# Designing a minibinder for a Yersinia exported protein

The target is a putative exported protein from Yersinia, and the chain used here may be only one domain of it.

Target sequence: MAQPYAQEITRAQSLNLQKVGTVSAQVFGSPMDIEAEIKRRANASGAPYYLIIMMSDSVYPGIWYANALLYK

The site mixes charge and grease. Helices supply Arg11, Ala12, Leu15 and Glu35. Strands supply Lys19, Thr22, Val23, Ser24, the run Ile52 to Met55, and Asn67 to Leu69. Loops add Glu8, Ile9, Thr10 and Ser58.

The binder is an 85-residue minibinder that meets this site mainly through four strands.

Starting sequence: MSKVIKELKEMEKKFKKLKKSKDFKEIAKIMKEVKKYLKKETGIKPKLRRFQRKGEEYWNYRLNYDGLIIILEIDKKGNFWLDIL

The two are predicted to dock like this:
């Protein structure tokens, strides 16, 4: 079976995991577009889990910004 | 490591100790102290923001300082996290 893509977790799930990094992204589009970009960056990092801690377009409407923590 | 980053890490240790207390008044006092400290040291008034995702709800302060993104989070149970990106 192919290696699974990084999975989004909740903060509760992260409590038993080890933080190994962070990723941030900014994309034009919808909330789904920034979610996909964060997942892509988490995959590129090699981390199996990521936790989104901020997601917003409040500074520039239509330009989505997010920060996530990486776990293993 | 800048003075601000060191102080924020010390505050995180303090908040982790208070995690057991579930004392809303003490948690609110510390969040006020963190806000006051950040405004004093950075000149930036941090904005308290609600974040909700996958059935979890947090309040956080987010600011950019010294090339870093600093996010302070607290939930209704008094759990506290400091994330420096």
């Amino acid at each position: 079976m192919a290696q699974p893509y990084a999975q989004e977790i909740t903060r509760a799930q992260s409590l038993n995991l080890q933080k190994v990094g962070t990723v941030s992204a900014q994309v034009f589009g919808s909330p789904m577009d920034i979610e996909a970009e964060i997942k892509r960056r988490a995959n590129a990092s090699g981390a199996p889990y990521y936790l989104i801690i901020m997601m917003s377009d409040s500074v520039y409407p239509g330009i989505w910004y997010a920060n996530a923590l990486l776990y293993k | 490591m800048s003075k601000v980053i060191k102080e924020l890490k010390e505050m995180e240790k303090k908040f982790k100790k208070l995690k057991k207390s579930k004392d809303f008044k003490e948690i609110a006092k510390i969040m006020k102290e963190v806000k006051k400290y950040l405004k004093k040291e950075t000149g930036i008034k941090p904005k308290l923001r609600r974040f909700q995702r996958k059935g979890e709800e947090y309040w956080n302060y987010r600011l950019n300082y010294d090339g870093l993104i600093i996010i302070l989070e607290i939930d209704k149970k008094g759990n506290f996290w400091l994330d420096i990106l």

Every structure and every binding outcome below was calculated by computer; none was measured in a lab. Each candidate is compared with the parent sequence, meaning the best design so far.

## Arg53→Trp, Arg62→Lys, Asp83→Leu

Problem: Can strand 1 trade a charge for a large aromatic at 53, while strand 2 takes Lys62 and strand 4 takes a greasy Leu83?

Solution: This candidate underperforms in silico, so the parent sequence stays. Arg53 had paired with the target's Glu8 and Glu35, and tryptophan has no charge to do so, which may contribute. The model gives no dependable pose for the new side chains.

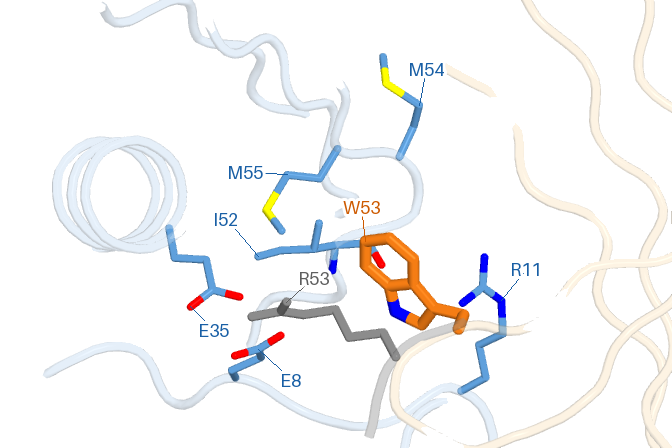
Arg53→Trp, old side chain gray and new one orange, beside the target's Glu8, Arg11, Glu35 and Ile52 in blue. Throughout, dashed lines are the polar contacts of just the one model drawn; the text follows the consensus of the predictions, so the two can differ.

## Arg62→Met, Trp81→Gln

Problem: What if strand 2 loses a charge at 62 and strand 4 loses an aromatic at 81?

Solution: The pair is computed to be neutral, roughly level with the parent sequence, which is kept. Met62 still packs against the target's Met54, as Arg62 did. Gln81 leaves the target's Arg11 and rests on its Leu69, while the binder's Tyr58 picks up Leu51. These exchanges may simply offset one another.

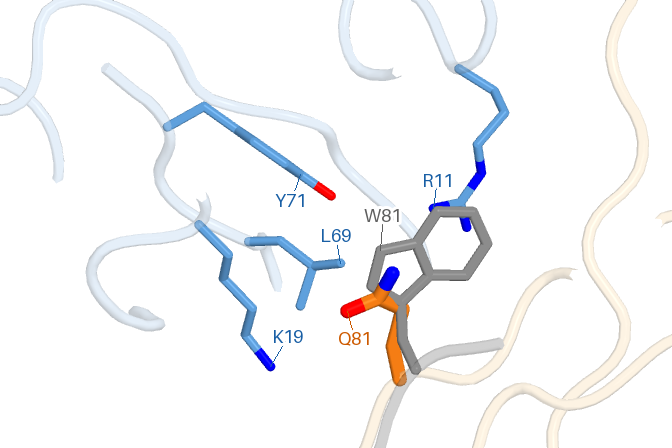
Trp81→Gln near the target's Arg11, Lys19, Leu69 and Tyr71, with the old binder laid onto the new pose.

## Glu56→Pro, Arg62→Leu, Glu73→Lys

Problem: Can strand 2 accept a proline at 56 and a leucine at 62, with the charge at 73 on strand 3 reversed?

Solution: In silico, the trio underperforms and is dropped. Glu56 had hydrogen-bonded to the backbone of the target's Arg11 and Ala12, and Glu73 had formed a salt bridge with Arg11. Proline cannot replace those bonds, and Lys73 would bring like charge toward Arg11, a plausible cost. The predicted pose is too uncertain to show new contacts.

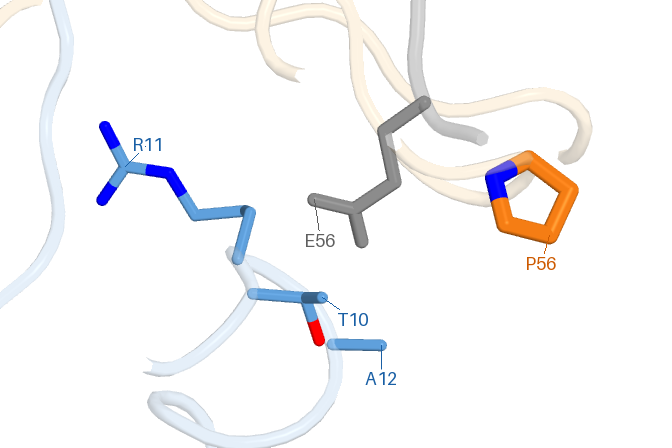
Glu56→Pro by the target's Thr10, Arg11 and Ala12, with the variant laid onto the earlier pose.

## Asn60→Tyr, Trp81→Tyr

Problem: What do two tyrosines bring, one at 60 on strand 2 and one at 81 on strand 4?

Solution: This candidate is computed to be highly favorable, far ahead of its parent, and becomes the new parent sequence. Tyr60 packs on the target's Met54, where Asn60 had only grazed Ile53. Tyr81 keeps the aromatic packing on Arg11. Ile84 also gains a backbone hydrogen bond to the target's Lys19. The added contacts may help, but the swaps came together and neither earns sole credit.

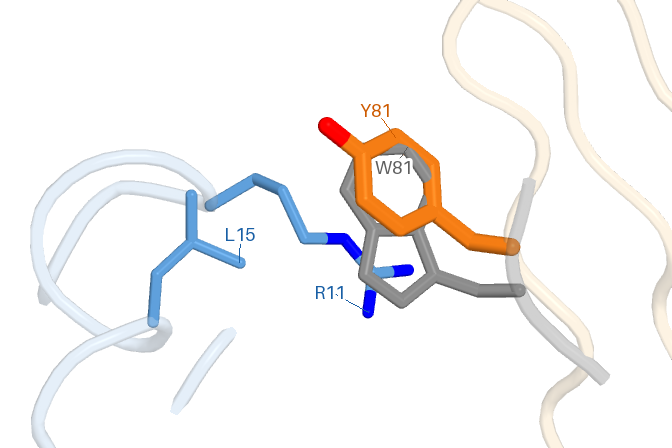
Trp81→Tyr beside the target's Arg11 and Leu15.

## Tyr58→Val, Arg62→Lys

Problem: Can two strand 2 side chains be trimmed, Tyr58 to valine and Arg62 to lysine?

Solution: Yes, by the model's account: the pair outperforms the parent sequence in silico and is carried forward. Val58 gives up packing on the target's Arg11, while Lys62 still packs on Met54. Nearby, the binder's Arg53 drops its salt bridge with Glu8 and sits close to Arg11. The contacts do not explain the gain.

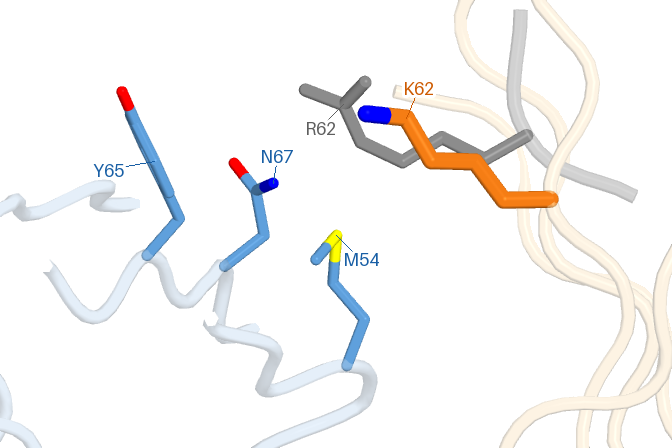
Arg62→Lys near the target's Met54, Tyr65 and Asn67.

## Arg49→Tyr, Lys54→Ile, Lys62→Leu

Problem: What happens when three basic residues go at once, from strand 1, the following loop and strand 2?

Solution: The candidate is computed to be strongly unfavorable, and the parent sequence stands. Arg49 had hydrogen-bonded to the target's Ser58, Lys54 to the backbone of Glu8, and Lys62 had packed on Met54. Losing polar partners may hurt, but the new pose is unreliable and the three swaps cannot be separated.

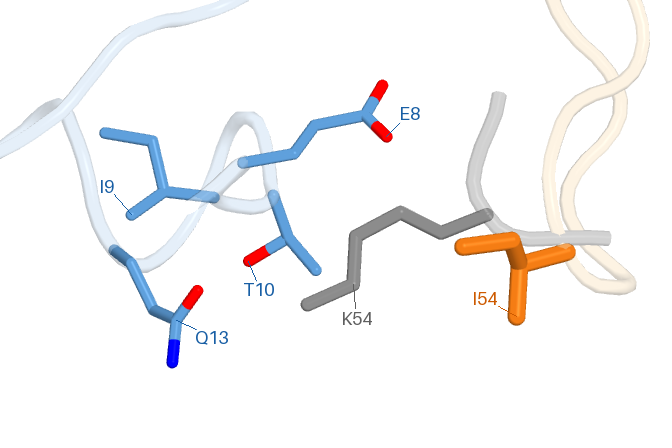
Lys54→Ile near the target's Glu8, Ile9, Thr10 and Gln13, with the variant laid onto the earlier pose.

## Arg49→Lys, Tyr60→Asn

Problem: Does strand 1 need arginine specifically at 49, or will lysine do, with Asn60 restored on strand 2?

Solution: Together these swaps underperform badly in silico, so they are set aside. Lys49 only brushes the target's Ser58 and loses the hydrogen bond. Asn60 gives up packing on Met54 and a hydrogen bond to the backbone of Met55. Arg53 regains its salt bridge with Glu8, yet the prediction still falls. The lost bond at 49 is one possible cause.

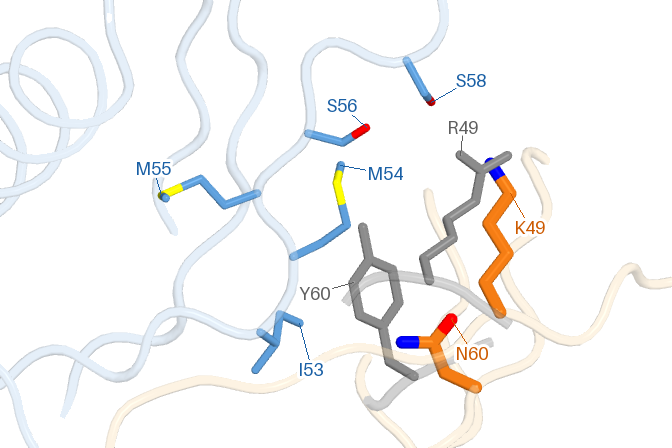
Arg49→Lys and Tyr60→Asn around the target's Ile53, Met54, Met55, Ser56 and Ser58.

## Phe51→Val, Tyr61→Asp, Ile71→Val

Problem: Can the greasy side chains at 51 on strand 1 and 71 on strand 3 shrink, while Asp61 joins strand 2?

Solution: The result is computed to be very unfavorable, and nothing is carried forward. Phe51 had covered the target's Ile52 through Met55, and Ile71 had packed on Ile53 and Met54. Smaller side chains probably cover less of that surface. Tyr61 had no lasting contact, and the variant's own pose cannot be trusted.

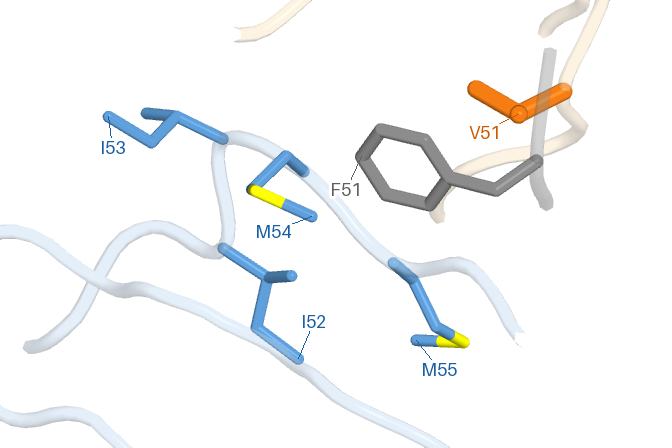
Phe51→Val against the target's Ile52, Ile53, Met54 and Met55, with the variant laid onto the earlier pose.

## Tyr81→Ala, Asp83→Arg

Problem: How much rests on strand 4's aromatic at 81 and acid at 83?

Solution: Removing both underperforms the parent sequence by a wide margin in silico, so both return. Tyr81 had packed on the target's Arg11 and Leu15, and Asp83 had formed a salt bridge with Arg11. Alanine offers little surface, and Arg83 would set like charges near each other, a likely penalty. No trustworthy placement emerges for either new residue.

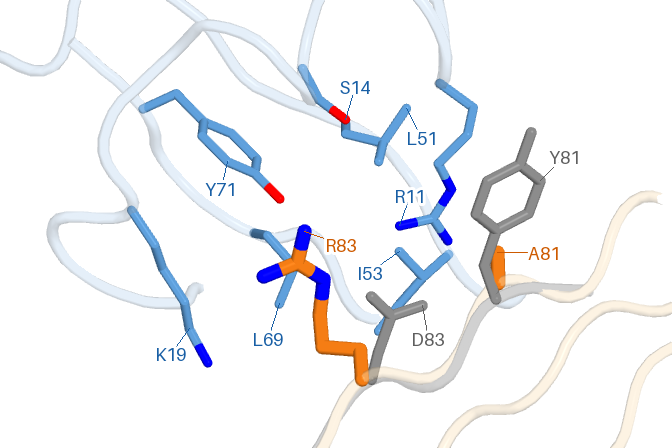
Tyr81→Ala and Asp83→Arg near the target's Arg11, Lys19, Ile53 and Leu69, with the variant laid onto the earlier pose.

## Lys16→Asn, Tyr60→Asn, Glu73→Ser

Problem: What if Asn60 returns alongside a smaller Ser73 on strand 3 and Asn16 in helix 1?

Solution: This trio outperforms the parent sequence in silico and replaces it. That is surprising from the contacts: Tyr60's packing and hydrogen bond go, and Ser73 barely meets the target's Arg11 where Glu73 had a salt bridge. Position 16 touches nothing before or after. Arg53 regains Glu8, but it did so in the failed Lys49 candidate too, so the gain remains unexplained. Asn60 is at least tolerated here, which adds to the suspicion about Lys49.

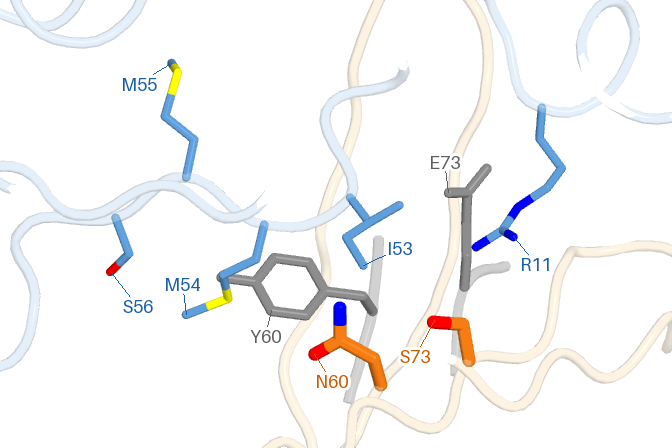
Tyr60→Asn and Glu73→Ser near the target's Arg11, Ile53, Met54, Met55 and Ser56.

## Val34→Leu, Phe51→Val, Ile71→Val

Problem: Do the two valines at 51 and 71 fare differently when paired with Leu34 in helix 2?

Solution: They do not; the candidate is computed to be far less favorable than the parent sequence, which remains. Val51 now only grazes the target's Ile53 and Met54, and Val71 keeps Ile53 but loses Asn67. Asn60 gains a hydrogen bond to the backbone of Ile53, without rescuing the prediction. Lost greasy surface is the likeliest reason, as position 34 has no steady contact.

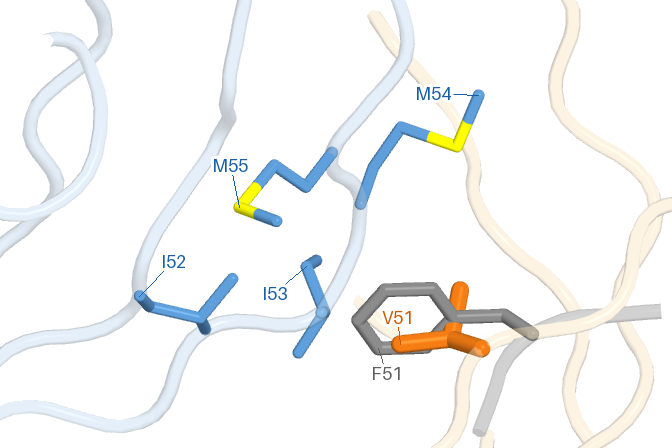
Phe51→Val beside the target's Ile52, Ile53, Met54 and Met55.

## Arg53→Glu, Tyr81→Arg

Problem: Can charge be flipped at 53 on strand 1 and added at 81 on strand 4?

Solution: The pair underperforms drastically in silico and is rejected. Glu53 abandons the target's Glu8 and Glu35 for a salt bridge with Arg11. Arg81 still packs on Arg11, but with like charge close by. Glu56 also loses its contacts with Arg11. Unfavorable charge placement could account for much of this.

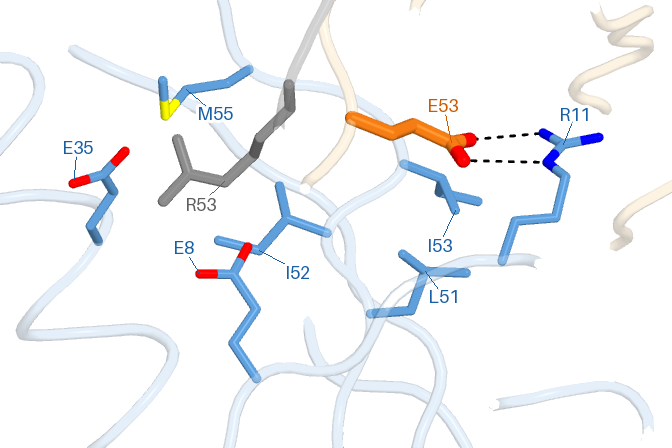
Arg53→Glu among the target's Glu8, Arg11, Glu35, Leu51 and Ile52.

## Phe51→Ile, Glu56→Arg

Problem: Will a branched Ile51 serve on strand 1, with a basic Arg56 on strand 2?

Solution: The swaps are computed to be strongly unfavorable, leaving the parent sequence unchanged. Ile51 keeps only the target's Met54 from Phe51's four partners. Arg56 holds Thr10 but loses the hydrogen bonds to the backbone of Arg11 and Ala12. Reduced greasy contact and a basic residue facing a basic patch may both count.

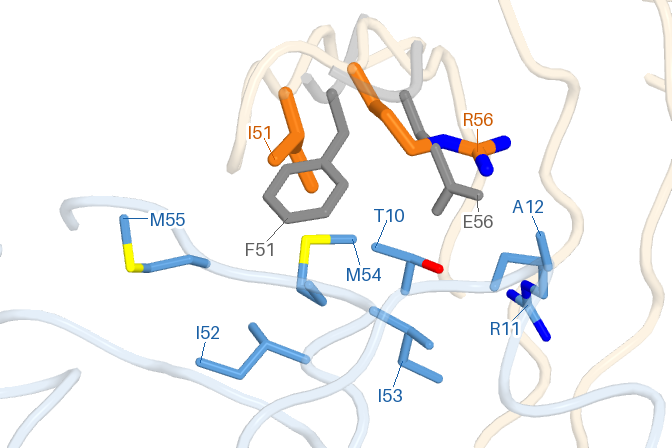
Phe51→Ile and Glu56→Arg by the target's Thr10, Arg11, Ala12, Ile53 and Met54.

## Arg49→Met, Asp83→Met

Problem: Can methionine stand in for charge at 49 on strand 1 and 83 on strand 4?

Solution: Not according to the model, where the candidate falls far behind its parent and is discarded. Met49 has no steady contact, so the hydrogen bond to the target's Ser58 is gone. Met83 packs on Arg11, Ile53 and Leu69 but cannot form Asp83's salt bridge. Lost polar pairing is a reasonable suspect.

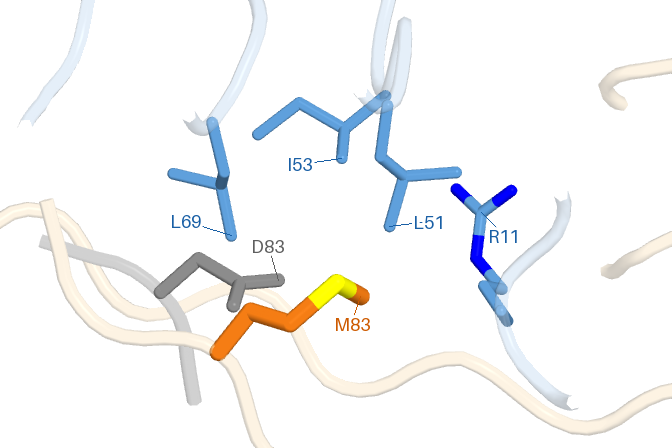
Asp83→Met near the target's Arg11, Leu51, Ile53 and Leu69.

## Arg53→Tyr, Glu56→Tyr

Problem: Could tyrosines replace the opposite charges at 53 on strand 1 and 56 on strand 2?

Solution: The double swap underperforms heavily in silico, and the parent sequence is retained. Tyr53 does hydrogen-bond to the target's Glu8 and Glu35, and even adds Met55, but it carries no positive charge. Tyr56 merely skims Arg11, without Glu56's backbone hydrogen bonds. The lost charges probably matter, though their shares are unknown.

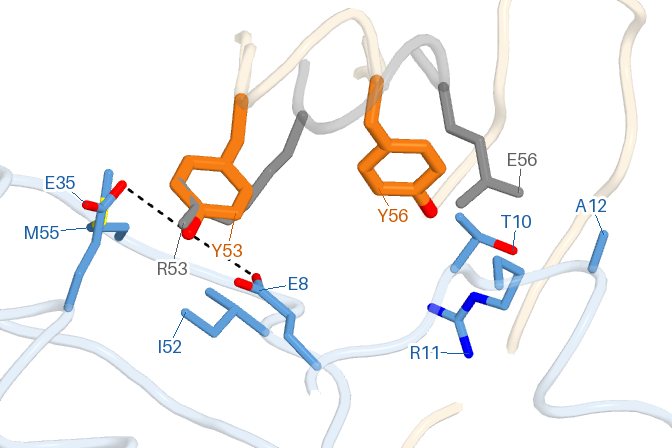
Arg53→Tyr and Glu56→Tyr near the target's Glu8, Thr10, Arg11, Ala12 and Glu35.

## Arg49→Trp, Asn60→Asp

Problem: Can a broad aromatic fill position 49 on strand 1, with an acid at 60 on strand 2?

Solution: This candidate is computed to be unfavorable, though not among the steepest drops, and it is not kept. Trp49 packs on the target's Ser58 but loses the hydrogen bond. Asp60 grazes Ile53 just as Asn60 did. Lys62 and Ile71 both lose Asn67. Fewer polar contacts may explain the decline.

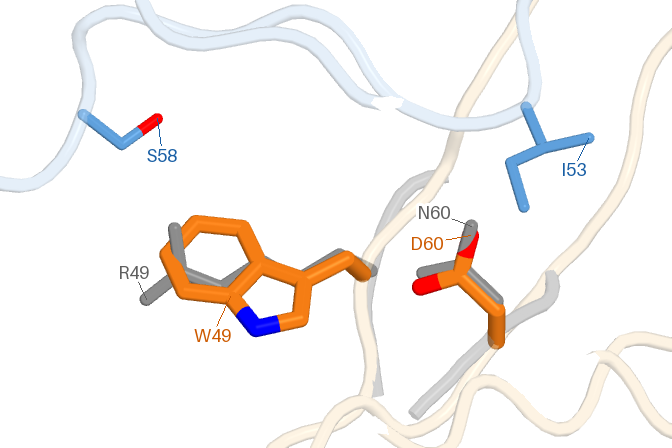
Arg49→Trp and Asn60→Asp near the target's Ile53 and Ser58.

## Phe51→Val, Lys54→Thr

Problem: What if Val51 on strand 1 comes with a short, neutral Thr54 in the neighboring loop?

Solution: The prediction drops far below the parent sequence, so neither swap survives. Val51 makes only slight contact with the target's Ile53, Met54 and Met55. Thr54 reaches nothing, where Lys54 had packed on Glu8 and Thr10. Shorter side chains leaving surface uncovered would fit this result.

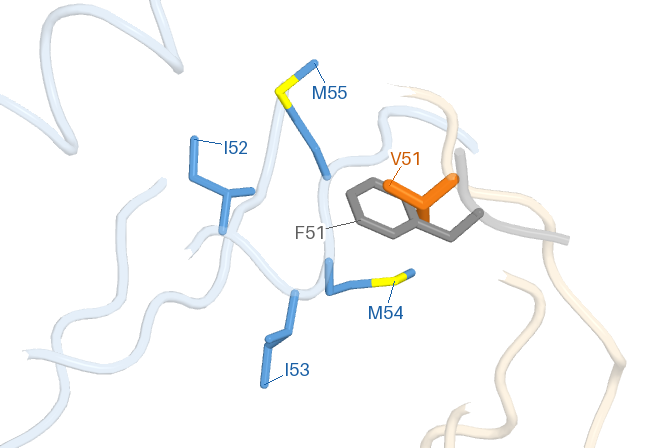
Phe51→Val facing the target's Ile52, Ile53, Met54 and Met55.

## Ser73→Gly, Leu85→Gly

Problem: Are the side chains at 73 on strand 3 and 85 on strand 4 needed at all?

Solution: Deleting both is computed to be severely unfavorable, and both are restored. Leu85 had packed on the target's Thr22 and Asn67, while Ser73 only brushed Arg11. Losing leucine's greasy surface is the more obvious cost, but the pose is unclear and the swaps were not tested apart.

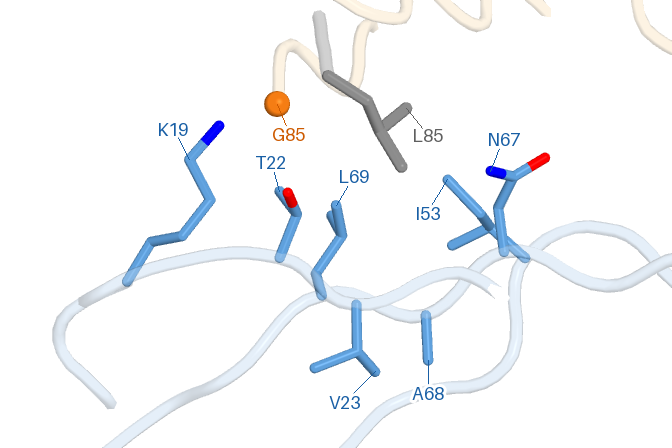
Leu85→Gly near the target's Lys19, Thr22, Val23 and Asn67, with the side chain removed.

## Phe51→Val, Lys62→Val

Problem: Can valine serve at both 51 on strand 1 and 62 on strand 2?

Solution: The candidate greatly underperforms the parent sequence in silico and is not adopted. Val51 again has only faint contact with the target's Ile53, Met54 and Met55. Val62 still packs on Met54 but loses Lys62's hydrogen bond to Asn67. Less greasy coverage and one fewer polar bond are plausible contributors.

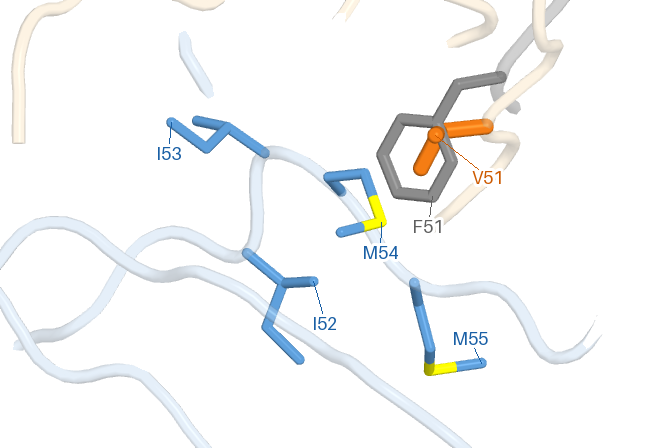
Phe51→Val by the target's Ile52, Ile53, Met54 and Met55.

## The best design

The best design is the parent sequence set by the Asn16, Asn60 and Ser73 candidate. It differs from the start by Lys16→Asn, Tyr58→Val, Arg62→Lys, Glu73→Ser and Trp81→Tyr, and is predicted to be far better.

Final sequence: MSKVIKELKEMEKKFNKLKKSKDFKEIAKIMKEVKKYLKKETGIKPKLRRFQRKGEEVWNYKLNYDGLIIILSIDKKGNFYLDIL

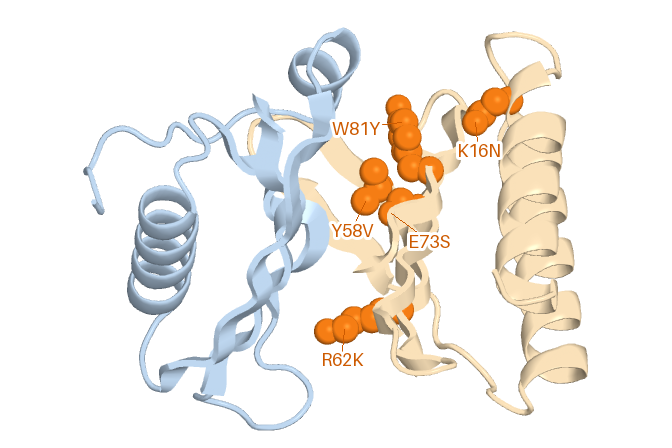
The whole final complex, target pale blue and binder pale orange, with side chains that differ from the start as orange spheres.

## What this target wants from a binder

The predictions favor a large aromatic at 51, over the target's Ile52 to Met55. Every candidate with valine or isoleucine there fell far behind, whatever came with it.

They also favor matching charge. Arg53 suits the target's Glu8 and Glu35, while Glu56 and Asp83 suit the area around Arg11. Every replacement tried at these three positions lost ground, always in company. Avoid placing extra positive charge near Arg11.

Arg49, with its hydrogen bond to Ser58, looks worth keeping, as does Lys54 near Glu8. At 81, tyrosine is the favored choice. Lys62 can both pack on Met54 and bond to Asn67, though methionine in arginine's place was neutral earlier. Greasy side chains at 71 and 85 appear useful, but neither was tested alone.

Positions 58, 60 and 73 look more forgiving: Val58, Asn60 and Ser73 all sit in the best design despite making little contact. Contact counting alone would have missed that.